# Designing an antibody against a bacterial 4-vinyl reductase domain

The target is a bacterial 4-vinyl reductase 4VR domain-containing protein. The binder is an antibody Fv, numbered sequentially along each chain, with H: marking its heavy chain and L: its light chain.

Target: MEKFNFKWSDLGDLAEGRPNLGMDTSVEVYRLMQYTMRAVLEKEFGDQKTREILVKAGRLAGVEFCTNILDKSLEVNKFIAQLHEKLLEFKIGVLKVEKMDHDFVKVIVTVSEDLDCSGLPVSGNTVCDYDEGFFQGIFETYTSQNFVVKEIDCWSTGERTCRFTINKNLIEG

Starting design: VH: QVQLVESGGNVVQPGRSLRLSCTASGFTFSKSAMHWVRQAPDKGLEWVAIILYDGYFKFYADSVKGRFTISRDNSKDTLYLQMNSLRAEDTAVYYCAKGGDRFTENWTADVWGQGTTVTVSS VL: DIQMTQSPSTLSASVGDRVTITCRASQSVGKKLAWYQQKPGKAPKLLIYKASNLQSGVPSRFSGSGSGTEFTLTISGLQPDDFATYYCQQYHGNDTFGQGTKVEIK

Predicted structure:
């Protein structure tokens, strides 16, 4: 695995390595890995830096997911439909679109049964920083433009779906 | 064996409604996109609609948008086309088709049924 | 909707001939193009997807090429089973078919 340049192929040959157990594992195993990593990072670097790290990690995953799993050559409505299907296939969540303008200036999506946060107790804080990065990486790879992604509703803030704003970053250089 | 069997084709007057069904077998229906494609007598193929896995995303040809509704019942492995406000130009053989797999893509029509005939005439 | 225009509308050929059918899109569709074969009274059959990928079970004498707005289907060494009507389909946006090309025996 390249230490500084993550690629999809770094996930390895899972069919060869897991001939009997298959490609699935439990949500608990996934969350144990992510949540304990967050806890240690928060202790070492504080909340703000930890959130930034998780967004960056999510963005790497989103870029590779879009490049290897999604079809960037599709027209935008078909691309979003494919994203919905692939998130279901990977059991990441049920994506629905609340708002999407023609040029992606403002996009609002919900993710129900979100892998990262569904079922969490209310704490008053959003916790889906990895998902923010993930959507950022996907939309930036599809459009070749910059985006700002923020979670505005979460299980941990008292909602029953995760809601994200995905806005084109229109700041001129 | 993938099999798709259309039914519900009939002769109807303009302005009436008709519902087509397509029963699927031999594959995991809930993991396949499904298409309706039609062919008027002695004419070429015209795509009508597609519905994805869980039915959340549906796409329609402009010629039928607002009049036709595609739907699916994954518990019965059945695809539907509700056709309202029928016109003479809707006269055609209507094919049900299964979208492609991961390699041939959902957007192509991989396996087709034999068709059901809809005739709209006064 | 993206318009697809096929040429020729009808083509006469003999067994063993090389046949080429052209499909043009009104705007770029990348490689999101499929080819179908249809015989009278039968449902269509998918031949090629992604402009050049052969569907499983399709003979290697069929080939496709192109991207963007210009695409071709080539049949090398035409067989009696190949006399049929051929349709292109773009699936970049809402699906649209070309008007068809009938390949007839000379």
């Amino acid at each position: 695995m390249e230490k500084f340049n993550f690629k999809w192929s770094d996930l390895g040959d899972l069919a060869e390595g897991r001939p009997n157990l298959g490609m699935d594992t439990s949500v608990e195993v996934y969350r144990l890995m992510q949540y304990t990593m967050r806890a240690v990072l928060e202790k070492e670097f504080g909340d703000q830096k930890t959130r930034e790290i998780l967004v960056k990690a999510g963005r790497l995953a989103g870029v590779e997911f879009c490049t290897n799993i999604l079809d960037k050559s599709l027209e935008v409505n078909k691309f979003i439909a494919q994203l919905h299907e692939k998130l279901l296939e990977f059991k990441i969540g049920v994506l629905k679109v609340e708002k999407m303008d023609h040029d992606f200036v403002k996009v609002i999506v919900t993710v129900s049964e979100d892998l990262d946060c569904s079922g969490l107790p209310v704490s008053g804080n959003t916790v889906c920083d990895y998902d923010e990065g993930f959507f950022q990486g996907i939309f930036e790879t599809y459009t070749s433009q910059n985006f700002v992604v923020k979670e505005i509703d979460c299980w941990s803030t008292g909602e029953r779906t995760c809601r994200f704003t995905i806005n084109k970053n229109l700041i001129e250089g | 064996q993938v099999q798709l069997v259309e039914s519900g084709g009939n002769v109807v007057q303009p302005g009436r409604s008709l519902r087509l069904s397509c029963t699927a077998s031999g594959f995991t229906f809930s993991k396949s996109a499904m298409h309706w494609v039609r062919q008027a007598p002695d004419k070429g193929l015209e795509w009508v609609a597609i519905i994805l896995y869980d039915g959340y995303f549906k796409f329609y040809a402009d010629s039928v948008k607002g009049r036709f509704t595609i739907s699916r019942d994954n518990s019965k492995d059945t695809l539907y086309l509700q056709m309202n406000s029928l016109r003479a130009e809707d006269t055609a053989v209507y094919y049900c088709a299964k979208g492609g797999d991961r390699f041939t893509e959902n957007w192509t029509a991989d396996v087709w049924g034999q068709g059901t005939t809809v005739t709209v005439s006064s | 909707d993206i318009q697809m225009t096929q040429s020729p509308s009808t083509l006469s050929a003999s067994v063993g001939d090389r046949v080429t059918i052209t499909c043009r899109a009104s705007q770029s569709v990348g490689k999101k193009l499929a080819w179908y074969q249809q015989k009278p009274g039968k449902a269509p059959k998918l031949l090629i997807y992604k402009a050049s990928n052969l569907q499983s079970g399709v003979p290697s004498r069929f080939s496709g090429s192109g991207s963007g707005t210009e695409f071709t289907l080539t049949i090398s060494g035409l067989q009696p089973d190949d006399f049929a009507t051929y349709y292109c389909q773009q699936y970049h946006g809402n699906d649209t078919f070309g008007q068809g090309t009938k390949v007839e025996i000379k």

All structures and effects below were computed, not measured: each effect came from comparing how a structure prediction model rated the interfaces, so whether any of these designs really binds is unknown.

## 1. Positions H:53, H:57, L:91 and L:93

This variant combined four mutations: Y to F at position H:53, F to L at position H:57, Y to R at position L:91 and G to P at position L:93. Together they were predicted to be severely harmful, and the starting design remained the working design. In it, H:Y53 and H:F57, both in CDR-H2, lay against target E85 and against target I80, A81 and H84, respectively. In CDR-L3, L:Y91 and L:G93 each made a backbone hydrogen bond to target K78. The model could not place the variant on the target with confidence, so no replacement contacts can be described, and the loss cannot be divided among the four mutations.

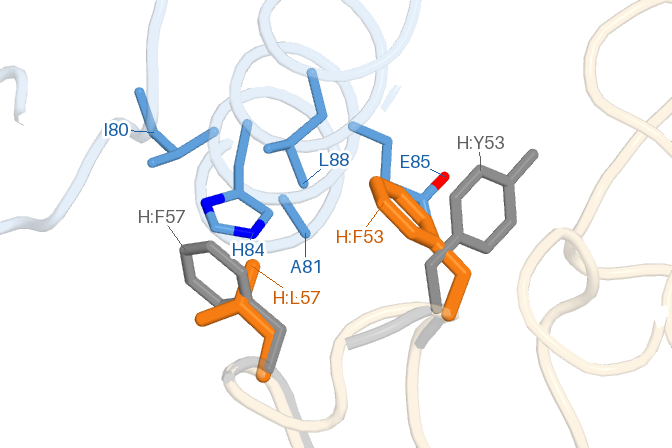
Y to F at position H:53 and F to L at position H:57, laid onto the earlier design's pose near target I80, A81, H84, E85 and L88, with old side chains gray, new ones orange and target residues blue. In every panel, a dashed line is a polar contact in that particular model; the text goes by what most predictions agree on, which may be fewer bonds.

## 2. Position H:57

Here the only mutation was F to V at position H:57, in CDR-H2. Computed binding went down sharply, and the variant was dropped. The phenylalanine had rested on target I80, A81 and H84, a mostly nonpolar patch of helix. With valine, the model again found no reliable placement. Valine is also nonpolar but much smaller and has no ring, so it probably could not fill the space that phenylalanine had occupied.

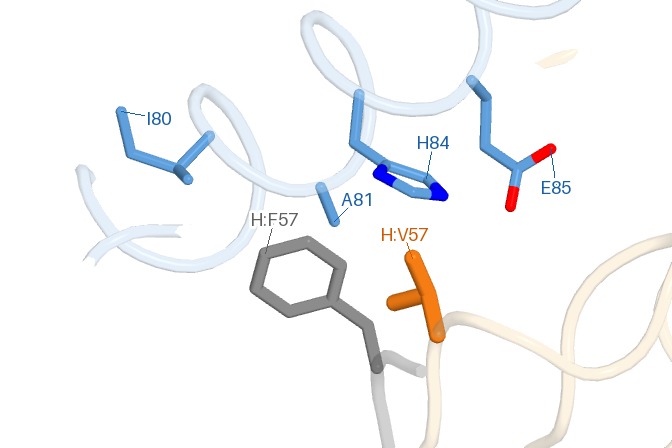
F to V at position H:57, near target I80, A81, H84 and E85.

## 3. Position H:53

The variant carried Y to S at position H:53, in CDR-H2. The modelled interaction got plainly stronger, and serine was carried forward. H:Y53 had lain against target E85 without a hydrogen bond. H:S53 hydrogen-bonded to the same glutamate through both its backbone and its side chain, and H:W107 in CDR-H3 gained a contact with target A81. A likely reason is that a small polar side chain suits a charged glutamate better than a bulky aromatic ring does.

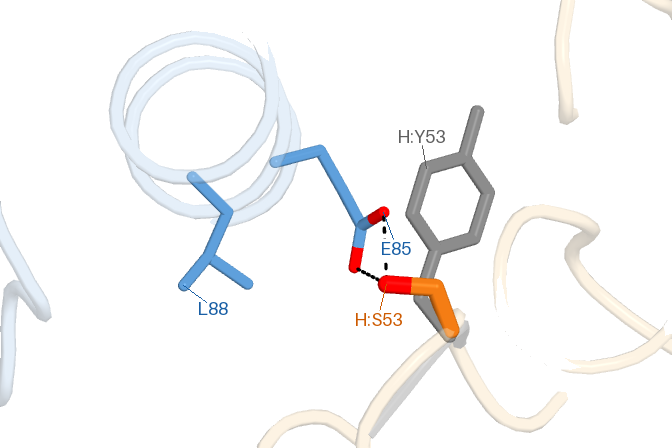
Y to S at position H:53, near target E85 and L88.

## 4. Position H:56

Next came Y to H at position H:56, also in CDR-H2. This was predicted to be very harmful, so tyrosine stayed. H:Y56 had touched target H84 and K96 while its side chain hydrogen-bonded to the backbone of target V97. Histidine kept both side-chain contacts but lost that hydrogen bond, and H:W107 lost its contact with target L74. Histidine is smaller than tyrosine and lacks its hydroxyl, which may be why the link to V97 disappeared.

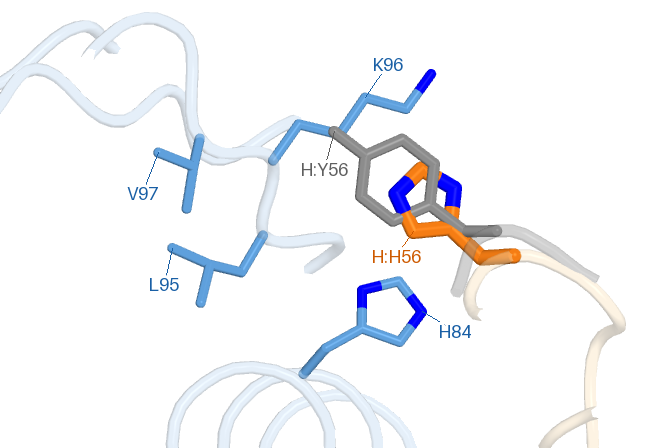
Y to H at position H:56, near target H84, L95, K96 and V97.

## 5. Position L:93

In CDR-L3, the mutation was G to S at position L:93. It was predicted to be helpful, and the variant became the working design. L:G93 had offered only its backbone, hydrogen-bonded to target K78. Serine preserved that bond and added side-chain contact with target E75. Elsewhere, H:R102 formed a salt bridge with target E89. The gain plausibly reflects a small polar side chain being added beside a charged residue without disturbing the backbone.

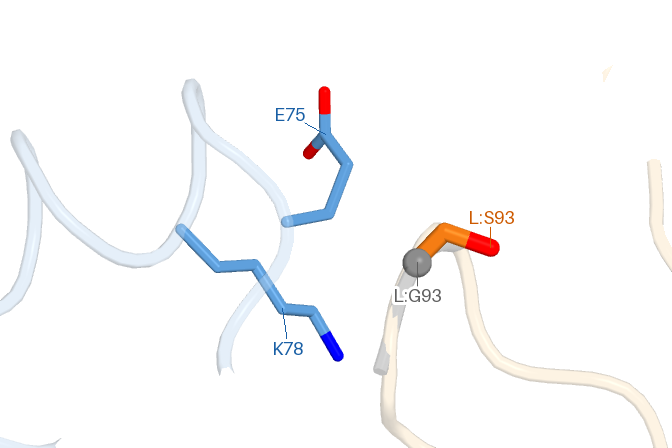
G to S at position L:93, near target E75 and K78.

## 6. Position H:54

This variant changed D to N at position H:54, in CDR-H2. Computed binding went down, and aspartate was retained. H:D54 had hydrogen-bonded to target H84 and touched H84 and L88, although its negative charge sat near that of target E85. Asparagine kept the hydrogen bond and the L88 contact but no longer lay against H84. H:Y56 also lost its bond to the V97 backbone, and H:R102 its salt bridge with E89, while H:F103 gained contacts with target I69 and K86. Asparagine is neutral, so the negative charge beside H84 may have been worth more than relief from E85.

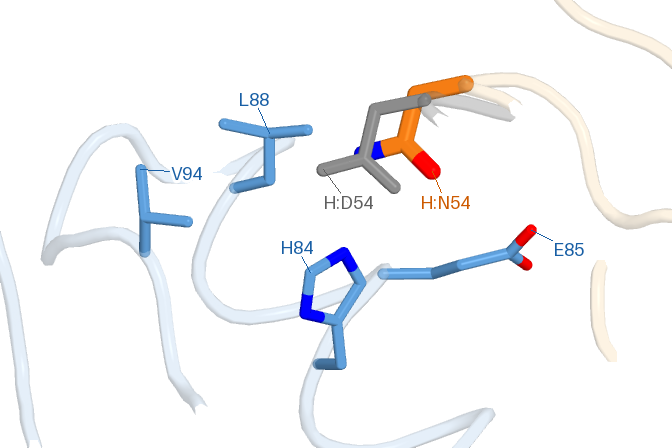
D to N at position H:54, near target H84, E85, L88 and V94.

## 7. Positions H:105, L:30, L:31 and L:92

Four mutations were made together: E to P at position H:105 in CDR-H3, G to K at position L:30 and K to S at position L:31 in CDR-L1, and H to K at position L:92 in CDR-L3. The modelled interaction got stronger, and all four were carried forward.

H:E105 had sat near target D71, a residue of like charge; H:P105 made no lasting target contact. L:K30 reached target S73, whereas position L:31 touched nothing before or after. L:K92 kept its backbone pairing with target E75 but gave up the histidine's side-chain contacts with S73, L74 and E75. H:W107 and L:K32 each lost a contact as well. Removing a negative charge near D71 may have helped, but no single mutation can be credited.

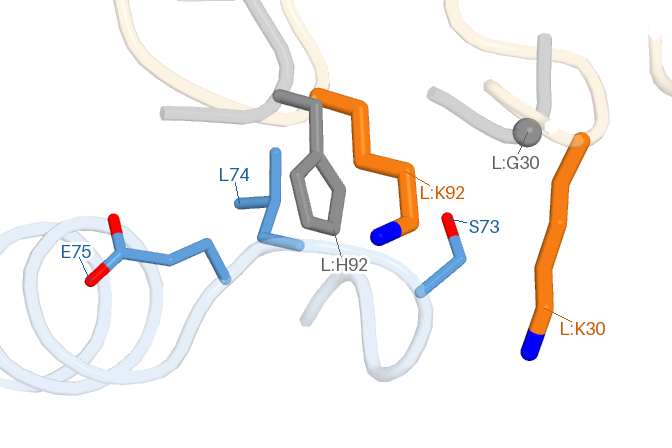
H to K at position L:92 and G to K at position L:30, near target S73, L74 and E75.

## 8. Positions H:104, H:106 and H:110

Three CDR-H3 mutations followed: T to S at position H:104, N to L at position H:106 and D to L at position H:110. As a set they were predicted to be helpful, and the variant became the working design. H:N106 had made only slight contact with target E85, while H:L106 lay firmly against it. H:W107 regained target A81. Positions H:104 and H:110 had no lasting target contact before or after. Leucine's larger nonpolar side chain may have covered more of the surface, but the three mutations were not tested apart.

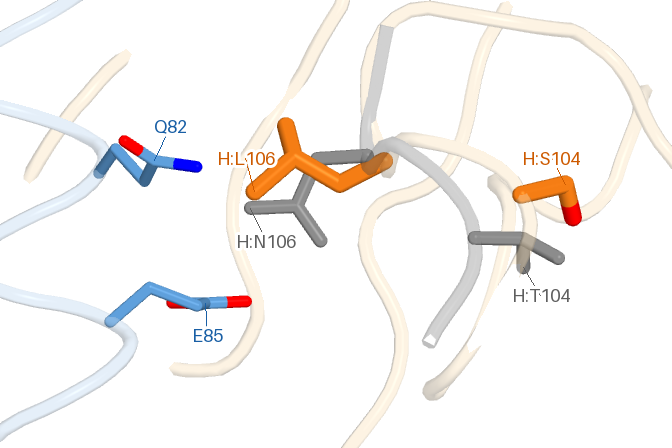
N to L at position H:106 and T to S at position H:104, near target Q82 and E85.

## 9. Position H:59

The mutation was F to N at position H:59, at the end of CDR-H2. The modelled interaction got weaker, and phenylalanine stayed. H:F59 had covered target N77, K78 and A81; asparagine held none of them. Its neighbor H:F57 also lost contact with target I80 and H84. A short polar side chain probably could not replace the broad nonpolar surface of phenylalanine.

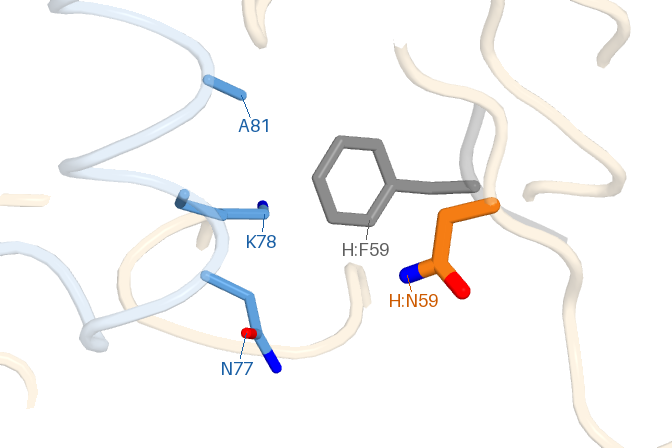
F to N at position H:59, near target N77, K78 and A81.

## 10. Positions H:32, H:54, H:57 and L:92

This variant joined S to E at position H:32 in CDR-H1, D to R at position H:54, F to M at position H:57 and K to L at position L:92. Computed binding fell steeply, and the working design was unchanged.

H:R54 lost the hydrogen bond and the contact with target H84, keeping only L88. H:M57 still reached I80, A81 and H84, and L:L92 even gained target L74. H:E32 touched nothing, H:Y56 lost its bond to the V97 backbone, and H:F59 lost K78. Reversing the charge at H:54 beside H84 may have contributed, but the mutations cannot be separated.

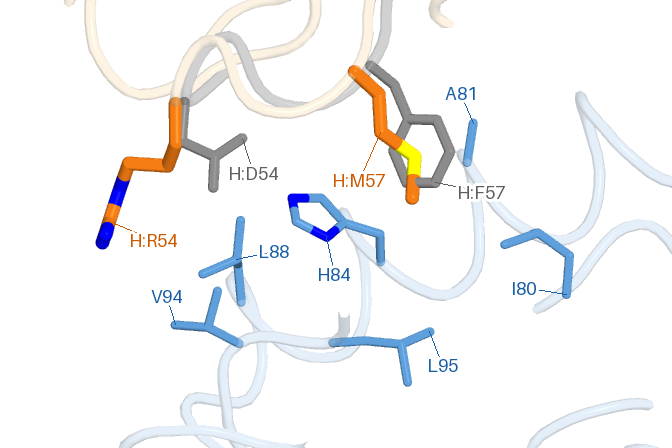
F to M at position H:57 and D to R at position H:54, near target I80, A81, H84, L88, V94 and L95.

## 11. Position L:91

Y to R at position L:91, in CDR-L3, was tested alone. It was predicted to be very harmful, and tyrosine stayed. The backbone hydrogen bond from L:Y91 to target K78 vanished, leaving arginine with only fleeting contact with L74 and K78. The loop suffered too: L:K92 lost its backbone pairing with target E75, and L:S93 its contact with the same residue. Repulsion between arginine and the like-charged K78 is a plausible contributor.

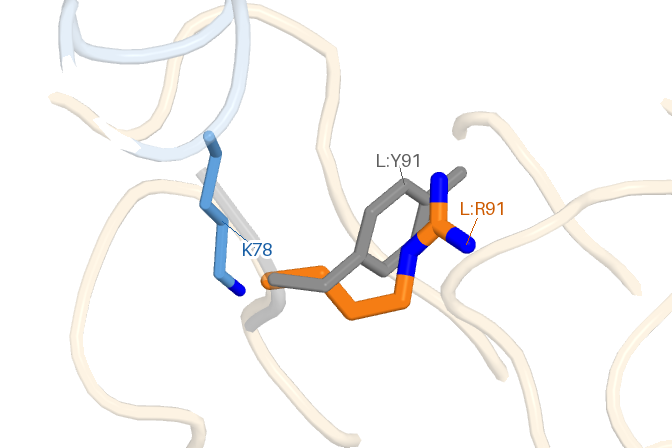
Y to R at position L:91, near target K78.

## 12. Positions H:52, H:56, H:107 and L:95

The four mutations were L to W at position H:52, Y to D at position H:56, W to L at position H:107 and D to E at position L:95. The modelled interaction became far weaker, and none was kept.

In the working design, H:L52 lay against target A81 and E85, H:Y56 held H84, K96 and V97, H:W107 covered L74, K78 and A81, and L:D95 formed a salt bridge with K78. The variant had no reliable placement on the target. All four positions had been in contact, so the result cannot be assigned to any one of them.

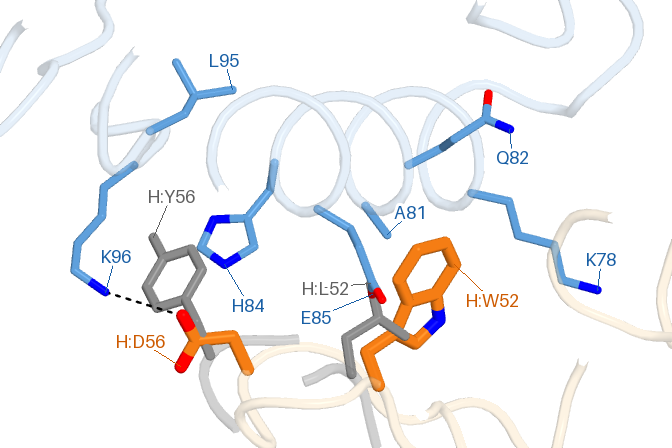
L to W at position H:52 and Y to D at position H:56, near target K78, A81, Q82, H84, E85, L95 and K96.

## 13. Position L:93

S to Y at position L:93 was predicted to be harmless, with computed binding essentially unchanged; serine was kept. Tyrosine retained both the contact with target E75 and the backbone hydrogen bond to target K78. The side chain of L:K92 gained a hydrogen bond to the backbone of target S73, without a visible benefit overall. The position seems to tolerate a large side chain as well as a small one.

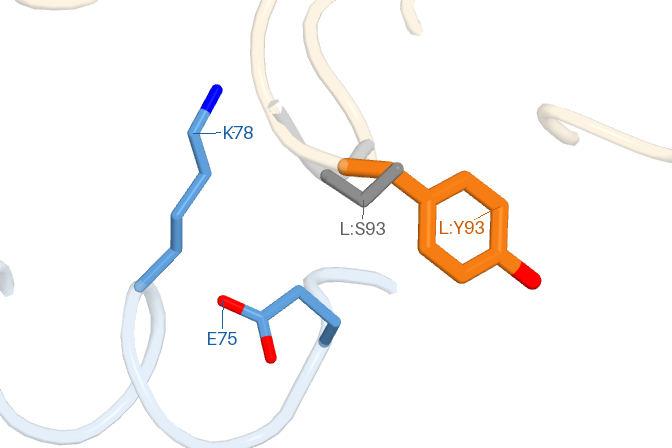
S to Y at position L:93, near target E75 and K78.

## 14. Position H:33

In CDR-H1, A to G at position H:33 left the modelled interaction about as strong as before, and alanine was kept. Both residues made only marginal contact with target E85. Removing one small methyl group there probably changed too little to matter.

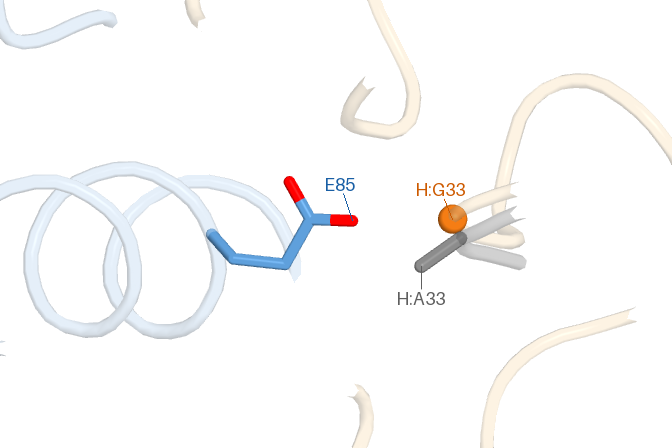
A to G at position H:33, near target E85.

## 15. Position L:91

This variant placed the opposite charge at a position seen before: Y to E at position L:91. It was predicted to be harmful, and tyrosine stayed. Glutamate kept the backbone hydrogen bond to target K78, but H:F59 lost its contact with K78 and L:K32 its hydrogen bond to target S73. H:R102 gained contact with E89. Since neither charge matched tyrosine, the neutral aromatic side chain itself may matter here.

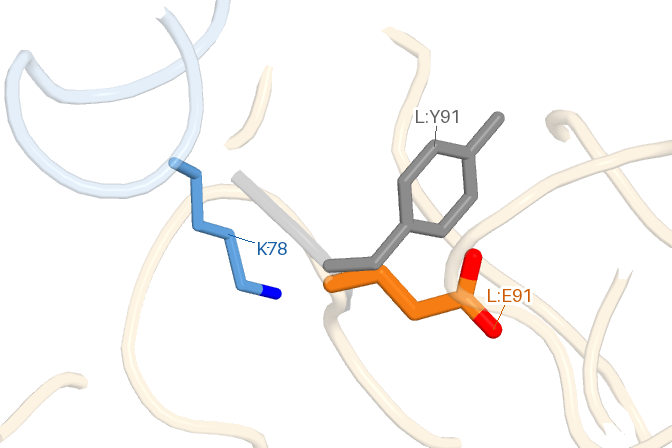
Y to E at position L:91, near target K78.

## 16. Positions H:56, L:32 and L:93

Three mutations were combined: Y to P at position H:56, K to R at position L:32 and S to Y at position L:93. Computed binding went down, and the working design stood.

H:P56 kept only a trace of contact with target H84, losing K96 and the bond to V97. L:R32 preserved the salt bridge with target D71 but exchanged a hydrogen bond to S73 for simple contact. L:Y93 behaved as it had alone. Losing tyrosine's ring and hydroxyl at H:56 is a plausible main cause, though the contribution of L:R32 was not isolated.

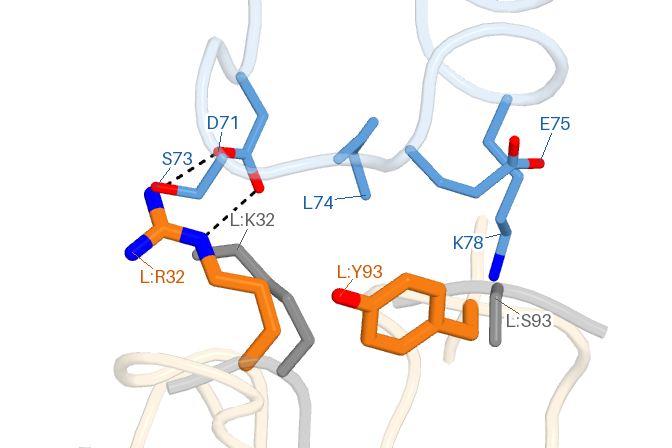
K to R at position L:32 and S to Y at position L:93, near target D71, S73, L74, E75 and K78.

## The final design

The best design overall was the variant from trial 8, which also carried the mutations kept from trials 3, 5 and 7. Its computed binding was far stronger than that of the starting design.

Final design: VH: QVQLVESGGNVVQPGRSLRLSCTASGFTFSKSAMHWVRQAPDKGLEWVAIILSDGYFKFYADSVKGRFTISRDNSKDTLYLQMNSLRAEDTAVYYCAKGGDRFSPLWTALVWGQGTTVTVSS VL: DIQMTQSPSTLSASVGDRVTITCRASQSVKSKLAWYQQKPGKAPKLLIYKASNLQSGVPSRFSGSGSGTEFTLTISGLQPDDFATYYCQQYKSNDTFGQGTKVEIK

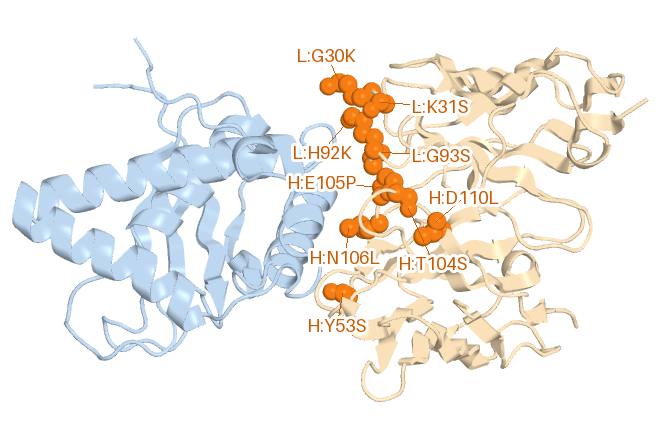
The whole final complex, with the target pale blue, the binder pale orange and the side chains that differ from the start shown as orange spheres.

## What this target wants from a binder

The predictions favor a CDR-H2 that covers the helix from N77 to L88 with aromatic side chains at set points. Phenylalanine was best at H:57, where valine alone failed badly, and at H:59, where asparagine was worse. H:56 favored tyrosine, which reached H84, K96 and the V97 backbone; histidine alone was much worse, and aspartate and proline appeared only in losing combinations.

Between these, small or charged residues did better. Serine at H:53 suited E85, and aspartate at H:54 suited H84 better than neutral asparagine. In CDR-H3, H:W107 spanned L74, K78 and A81, while leucine at H:106 and the loss of glutamate at H:105 came with gains, though only in groups.

On the light chain, the predictions favor a neutral tyrosine at L:91, serine or tyrosine at L:93, and a CDR-L3 backbone free to bond with E75 and K78. Lysine at L:32 and aspartate at L:95 paired with D71 and K78; their replacements were tried only in losing combinations.

The things to avoid are shrinking the CDR-H2 aromatics, putting a charge at L:91, and removing the negative charge at H:54.